# Designing a minibinder for a Bacteroides sorting domain protein

The target is a secretion system C-terminal sorting domain-containing protein from Bacteroides.

Target sequence: MKLDDFTGVLSLEHLDVNTMVYLYSEQGELIGKIHSTKSSATFTLPQKGMYVLVIHCLSYPVEVRRVIY

Starting binder: SNSSVLKKMSKKELEELFAENISIGQVLLRILERHAAAGKAGSPESRVISAALTAILKEAKEILSRIGKAKFSKAYEALRNEVKDFLAQQ

Predicted structure:
């Protein structure tokens, strides 16, 4: 996972097929939702702040990460 | 949470991880509240977020047992009580 602090582009790589990725604002608003059909996904963060990333693949425990832009 | 990873962490690192877990948990609860307000309580997405919140609380409690400071216990109990109150309304 990489964040470009200048552009606000958050990049995810090495995603398993059929992974759901959800990005939420600090207030709990859904910013973006991607159903991964390939190994990568990107989000553009709309403003500086804290975000929560939720990654779910059916056979795996849910993963949660904090992102600070 | 990984017990062996936590045992290797410094006190400062544990405190920072604890604060991160509390911060994440608060956001996850806000998401569940938004789902409930939108009539989506119990949806597949809401169940994913609920599972994530449970895991975050479990890890925060495990970290707390290693730190042992009253102020961190207060923050954990505050979040746990907010989650409990939310669930009681469902």
């Amino acid at each position: 996972m990489k964040l470009d602090d200048f552009t606000g582009v958050l990049s995810l790589e090495h995603l398993d097929v059929n992974t759901m990725v959800y990005l939420y604002s600090e207030q709990g608003e859904l910013i973006g939702k991607i159903h991964s059909t390939k190994s990568s996904a990107t989000f553009t963060l709309p403003q500086k702040g804290m975000y929560v990333l939720v990654i779910h693949c059916l056979s795996y425990p849910v993963e949660v990460r904090r992102v600070i832009y | 949470s990984n017990s062996s990873v936590l045992k290797k962490m410094s006190k400062k690192e544990l405190e920072e991880l604890f604060a991160e877990n509390i911060s994440i948990g608060q956001v996850l609860l806000r998401i569940l509240e938004r789902h409930a307000a939108a009539g989506k309580a119990g949806s597949p997405e809401s169940r994913v977020i609920s599972a994530a919140l449970t895991a975050i609380l479990k890890e925060a409690k495990e970290i707390l047992s290693r730190i042992g400071k009253a102020k961190f216990s207060k923050a954990y109990e505050a979040l746990r009580n907010e989650v409990k109150d939310f669930l009681a309304q469902q």

All structures and outcomes here are computed predictions, and none has been measured.

## 1. What does I31T+I49V do?

This variant is a much poorer predicted binder than the template, the best design so far, which here is the starting one. Binder I31 on helix 2 rests against target Y24 and G28, and binder I49 on helix 3 against target Y24 and V54. With both shortened, the binder cannot be placed reliably, perhaps because it covers less of that aromatic ring.

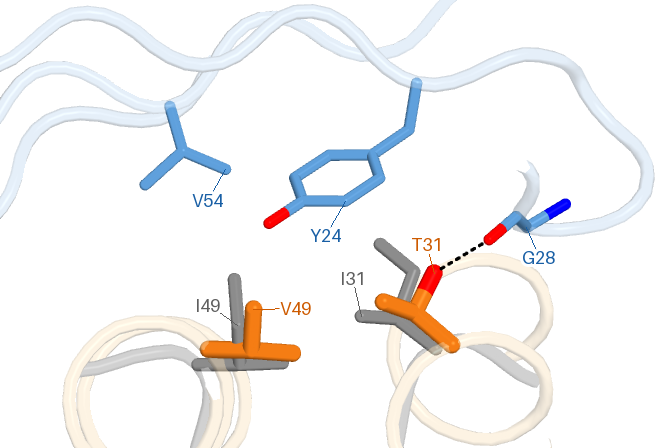
I31T+I49V beside target Y24, G28 and V54, with old side chains gray, new ones orange and target residues blue. Throughout, dashed lines are the polar contacts of just the one model drawn; the description keeps to bonds found in a majority of the models.

## 2. How does S23Y+L28I fare?

It is expected to reduce affinity sharply. Both helix 2 residues originally just graze the target. The tyrosine hydrogen bonds to target E26 and lies against M50, while the isoleucine meets target V64. However, the binder shifts and its I24, R30 and R34 each lose a contact, which may outweigh the gains.

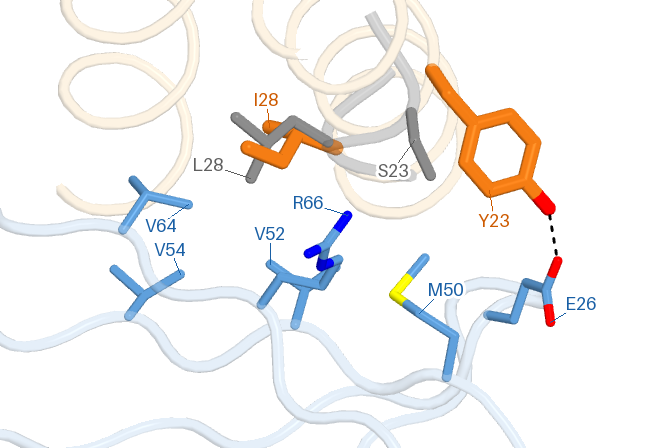
S23Y+L28I with target E26, M50, V52, V54, V64 and R66.

## 3. What follows from I31W+R34H?

Binding is predicted to diminish greatly. Binder R34 on helix 2 normally lies along target loop residues G28 and E29 and hydrogen bonds to the Q27 backbone. The variant has no dependable pose. Tryptophan may crowd the space that binder I31 fills, though the histidine could also be responsible.

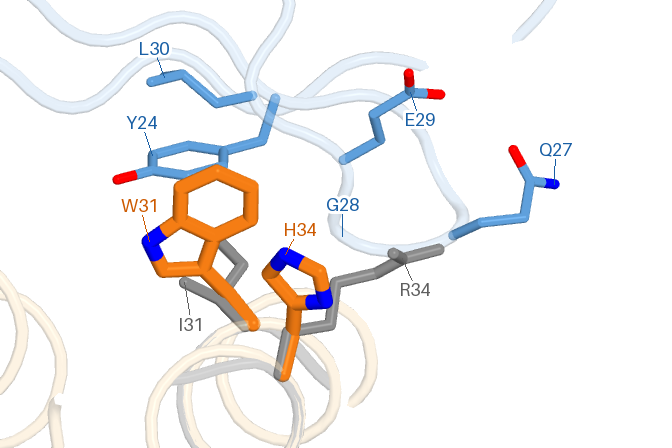
I31W+R34H overlaid on the template's pose, near target Y24 and Q27 to L30.

## 4. Does E20Y+R34Y help or hurt?

It is expected to hurt badly. On helix 2, binder position 20 trades its salt bridge with target R66 for a hydrogen bond to that residue's backbone. Binder Y34 only brushes target G28, so losing arginine's hold on the loop is a plausible cost.

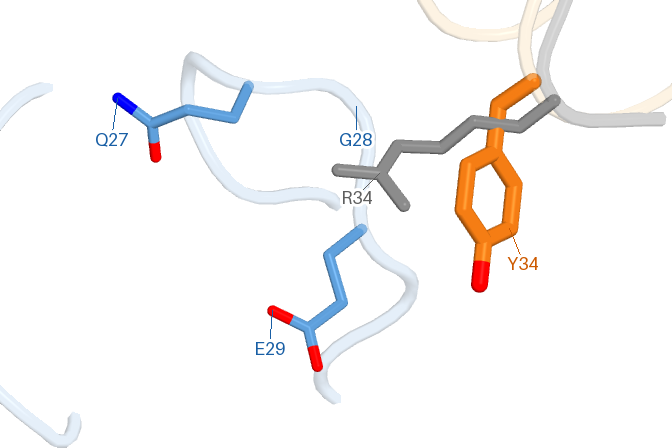
R34Y beside target Q27, G28 and E29.

## 5. What comes of R30L+I49W?

The result is a far poorer predicted binder. Leucine on helix 2 still touches target Q27 but cannot make arginine's hydrogen bond to the target E26 backbone. Tryptophan keeps isoleucine's partners, reaches target Y22 and hydrogen bonds to Y24. Either the lost bond or the added bulk could be at fault.

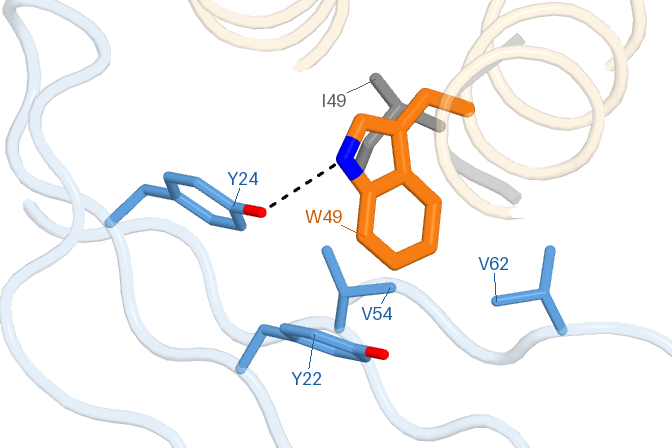
I49W among target Y22, Y24, V54 and V62.

## 6. How does I24L+R34Q compare?

Predicted binding diminishes steeply. In the template, binder I24 on helix 2 sits against target strand residues V64 and R66. Leucine moves the side chain's branch point, while glutamine removes a positive charge near target E29. No reliable pose emerges to show which matters more.

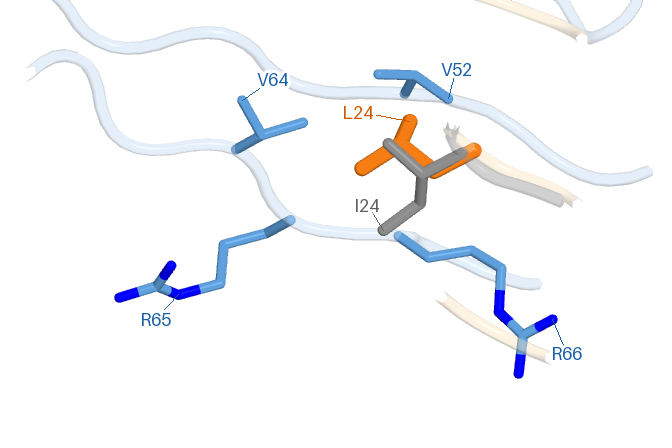
I24L overlaid on the template's pose, near target V52, V64, R65 and R66.

## 7. What about I24L+E45I?

This pair is expected to reduce affinity greatly. Leucine keeps isoleucine's partners and adds target V52. On helix 3, binder I45 touches target Y22 as glutamate does, but cannot form its salt bridge with target K33. Binder I49 also loses target V54, and these losses may contribute.

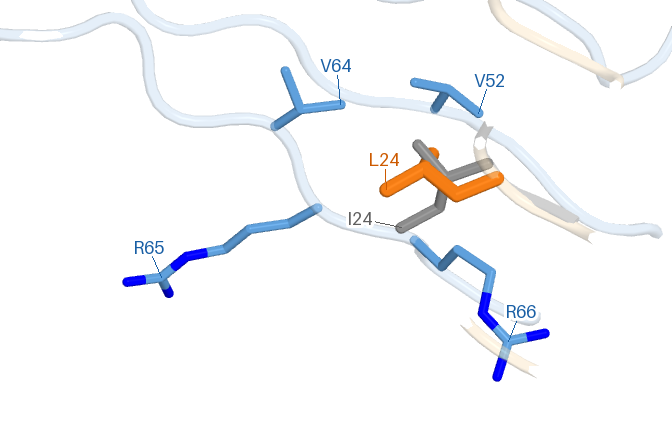
I24L with target V52, V64, R65 and R66.

## 8. What is the effect of S23V+R34K?

It is predicted to boost binding, and both replacements enter the template. Lysine gives up arginine's hydrogen bond to the target Q27 backbone, stays against G28 and forms a salt bridge with E29. Binder V23 only skims target M50, much as serine does. The charge pair therefore seems the likelier cause, although neither replacement is tested alone.

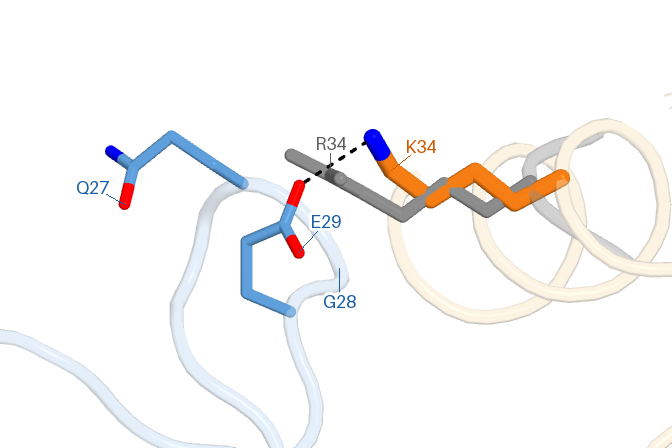
R34K beside target Q27, G28 and E29.

## 9. Where does I24L+E45P lead?

It gives a much poorer predicted binder than the new template. Leucine again adds target V52, but binder E20 no longer lies against target R66. Proline keeps contact with target Y22 yet loses the hydrogen bond that binder E45 now makes to target Y24. It may also disturb helix 3.

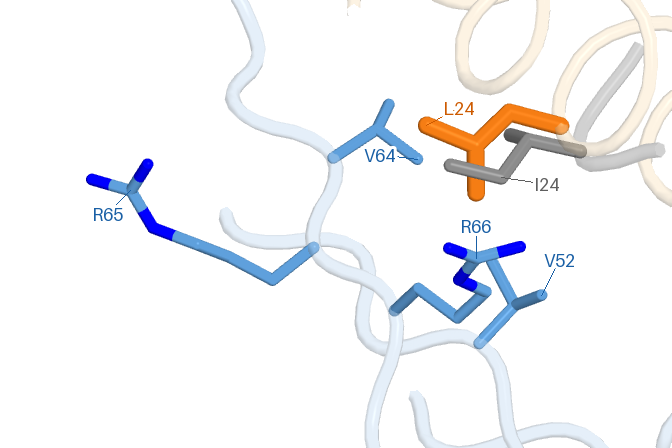
I24L near target V52, V64, R65 and R66.

## 10. Does L28F+K34R help or hurt?

It is expected to hurt considerably. Phenylalanine presses against target V52, V54 and V64, a hydrophobic patch that leucine hardly reaches, while binder I24 loses target R66. Arginine regains the bond to the target Q27 backbone but forfeits the E29 salt bridge, consistent with that charge pair mattering.

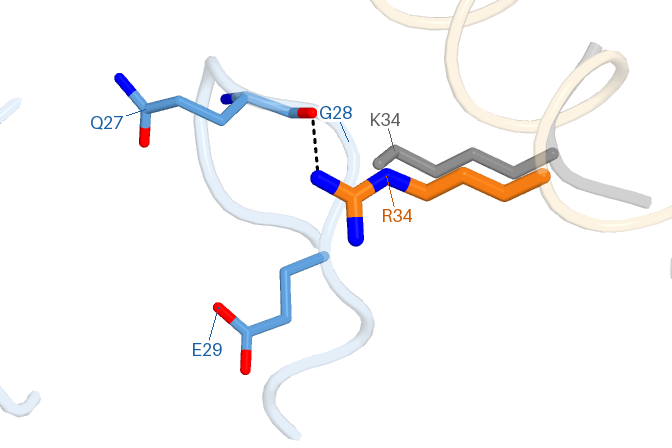
K34R beside target Q27, G28 and E29.

## 11. What happens with E20K+V27S?

A large reduction in affinity is expected, and no trustworthy pose is found. Lysine puts a positive charge where glutamate pairs with target R66, inviting repulsion. Serine replaces the helix 2 valine that nestles against target E26 and V52, probably leaving that spot underfilled.

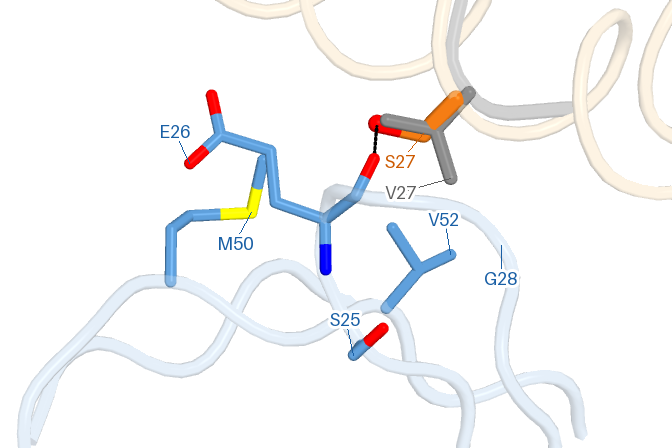
V27S with target S25, E26, G28, M50 and V52.

## 12. How does E20G+I49E fare?

The pair is predicted to diminish binding strongly. Glycine gives up the salt bridge with target R66. Binder E49 hydrogen bonds to target Y24 but loses V54, and its charge may be unwelcome on this largely hydrophobic surface. The bridge from binder K34 to target E29 also disappears.

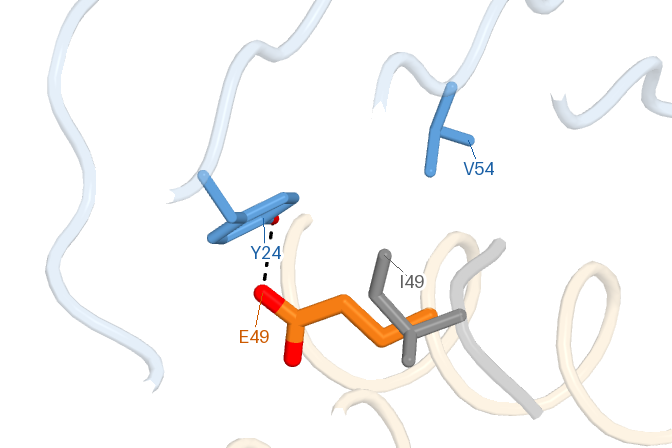
I49E beside target Y24 and V54.

## 13. What does V48F+I56N do?

This variant is a poorer predicted binder. On helix 3, binder V48 contacts target H56 and V62, and phenylalanine extends that reach to Y22 and V54. Polar asparagine loses the light touch of binder I56 on target V64. The contacts do not clearly explain the decline.

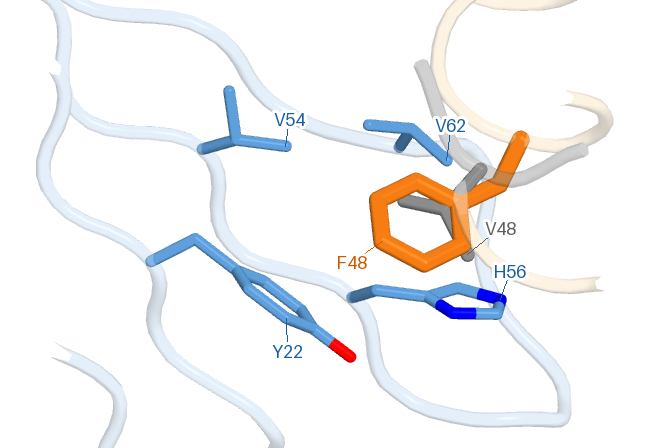
V48F among target Y22, V54, H56 and V62.

## 14. How does I31T+K34R compare?

It is expected to reduce affinity substantially. Threonine, smaller and more polar than isoleucine, keeps target Y24 but loses G28. Arginine again exchanges the salt bridge with target E29 for a backbone hydrogen bond. Both may loosen the hold on the same loop.

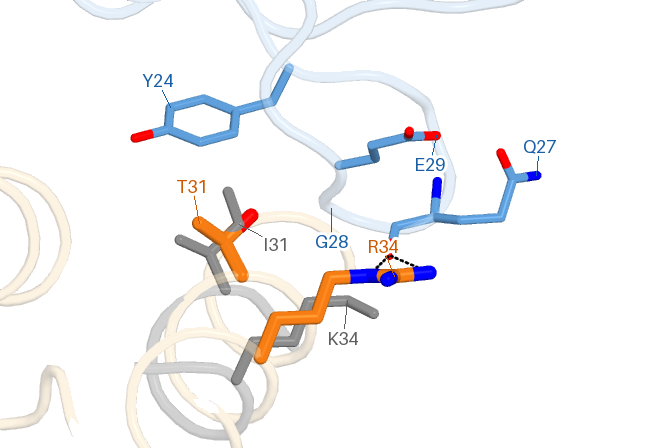
I31T+K34R with target Y24, Q27, G28 and E29.

## 15. What comes of L28A+I31V?

These replacements are expected to hurt a great deal. Valine retains target Y24 and G28, while alanine loses leucine's faint contact with target V52 and V54. Binder R30 also drops its bond to the target E26 backbone. Trimming both side chains may leave helix 2 less well supported.

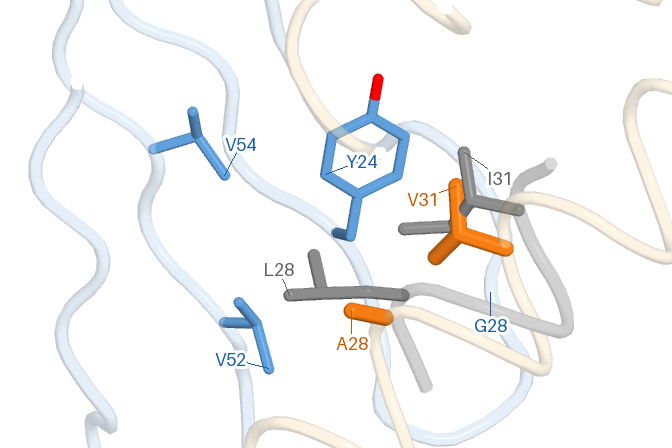
L28A+I31V with target Y24, G28, V52 and V54.

## 16. What about I31N+A51I?

It makes a far poorer predicted binder, with no convincing placement on the target. Asparagine puts a polar amide where isoleucine covers target Y24 and G28. On helix 3, binder A51 only grazes target V62, and the effect of enlarging it cannot be separated out.

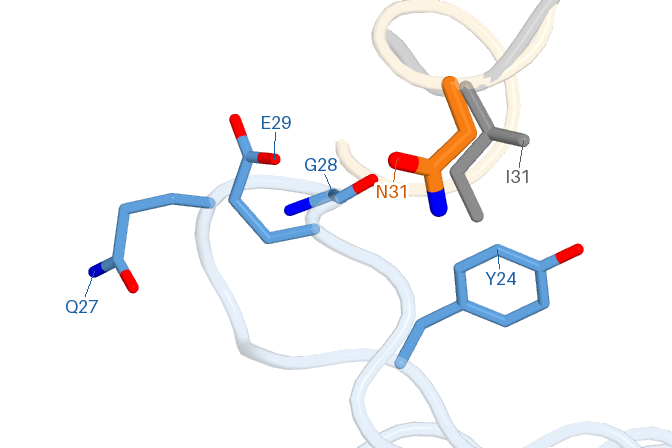
I31N overlaid on the template's pose, near target Y24, Q27, G28 and E29.

## 17. What follows from L28M+K34H?

Binding is predicted to diminish sharply. Methionine, like leucine, scarcely reaches the target's valines. Histidine lies against target G28 and E29 and bonds to the Q27 backbone, but it is mostly uncharged and lacks lysine's salt bridge, a likely cost.

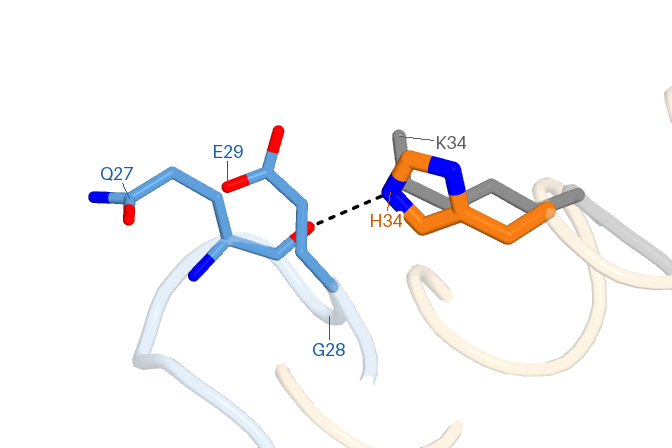
K34H beside target Q27, G28 and E29.

## 18. Does I24A+R30V help or hurt?

It is expected to hurt severely. Alanine is too short to match isoleucine's contact with target V64 and R66, and valine's side chain cannot hydrogen bond to the target E26 backbone. Binder L28 and I56 settle against target V64, apparently without compensating.

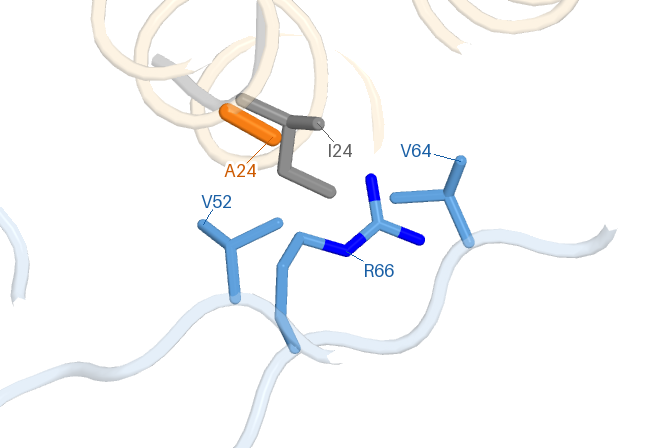
I24A near target V52, V64 and R66.

## 19. What happens with E20G+I49V?

The pair is expected to enhance affinity, and both replacements are kept. Glycine loses the salt bridge with target R66, while valine holds target Y24 but lets go of V54. Binder V48 now meets target Y22, and binder I56 meets target V64, so helix 3 may seat better. Variant 12 differs only by glutamate at binder position 49, so valine is favored over it there. Whether glycine itself helps is unresolved.

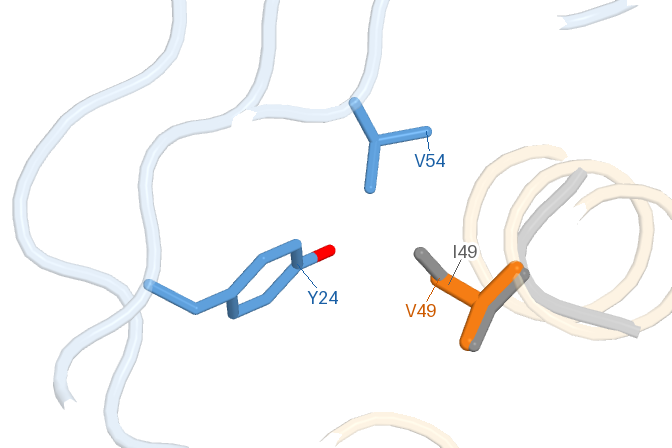
I49V beside target Y24 and V54.

## What does this target want from a binder?

The best design carries E20G+S23V+R34K+I49V and is a far better predicted binder than the starting one.

Final binder: SNSSVLKKMSKKELEELFAGNIVIGQVLLRILEKHAAAGKAGSPESRVVSAALTAILKEAKEILSRIGKAKFSKAYEALRNEVKDFLAQQ

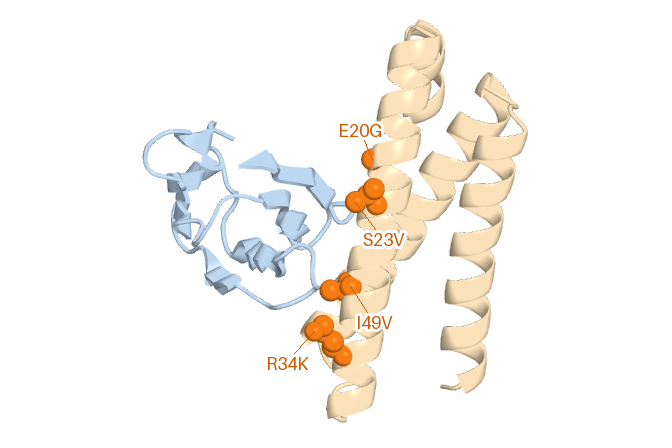
The final complex, with the target pale blue, the binder pale orange and side chains that differ from the start as orange spheres.

The predictions favor compact, branched hydrophobic side chains across the target's strands. On helix 2, binder I24 meets target R66, binder V27 meets target E26 and V52, and binder I31 covers target Y24 and G28. On helix 3, binder V48 sits against target Y22, H56 and V62, binder V49 against target Y24, and binder I56 against target V64.

Among polar residues, they favor binder K34, paired with target E29, and keeping binder E45, which hydrogen bonds to target Y24. The salt bridge from binder position 20 appears dispensable.

The predictions argue against polar residues at binder positions 27, 31 and 49, against replacing binder I24, L28, R30 or I31, and against adding aromatic bulk simply to gain contacts. Because the replacements come in pairs, most of these preferences remain inferences.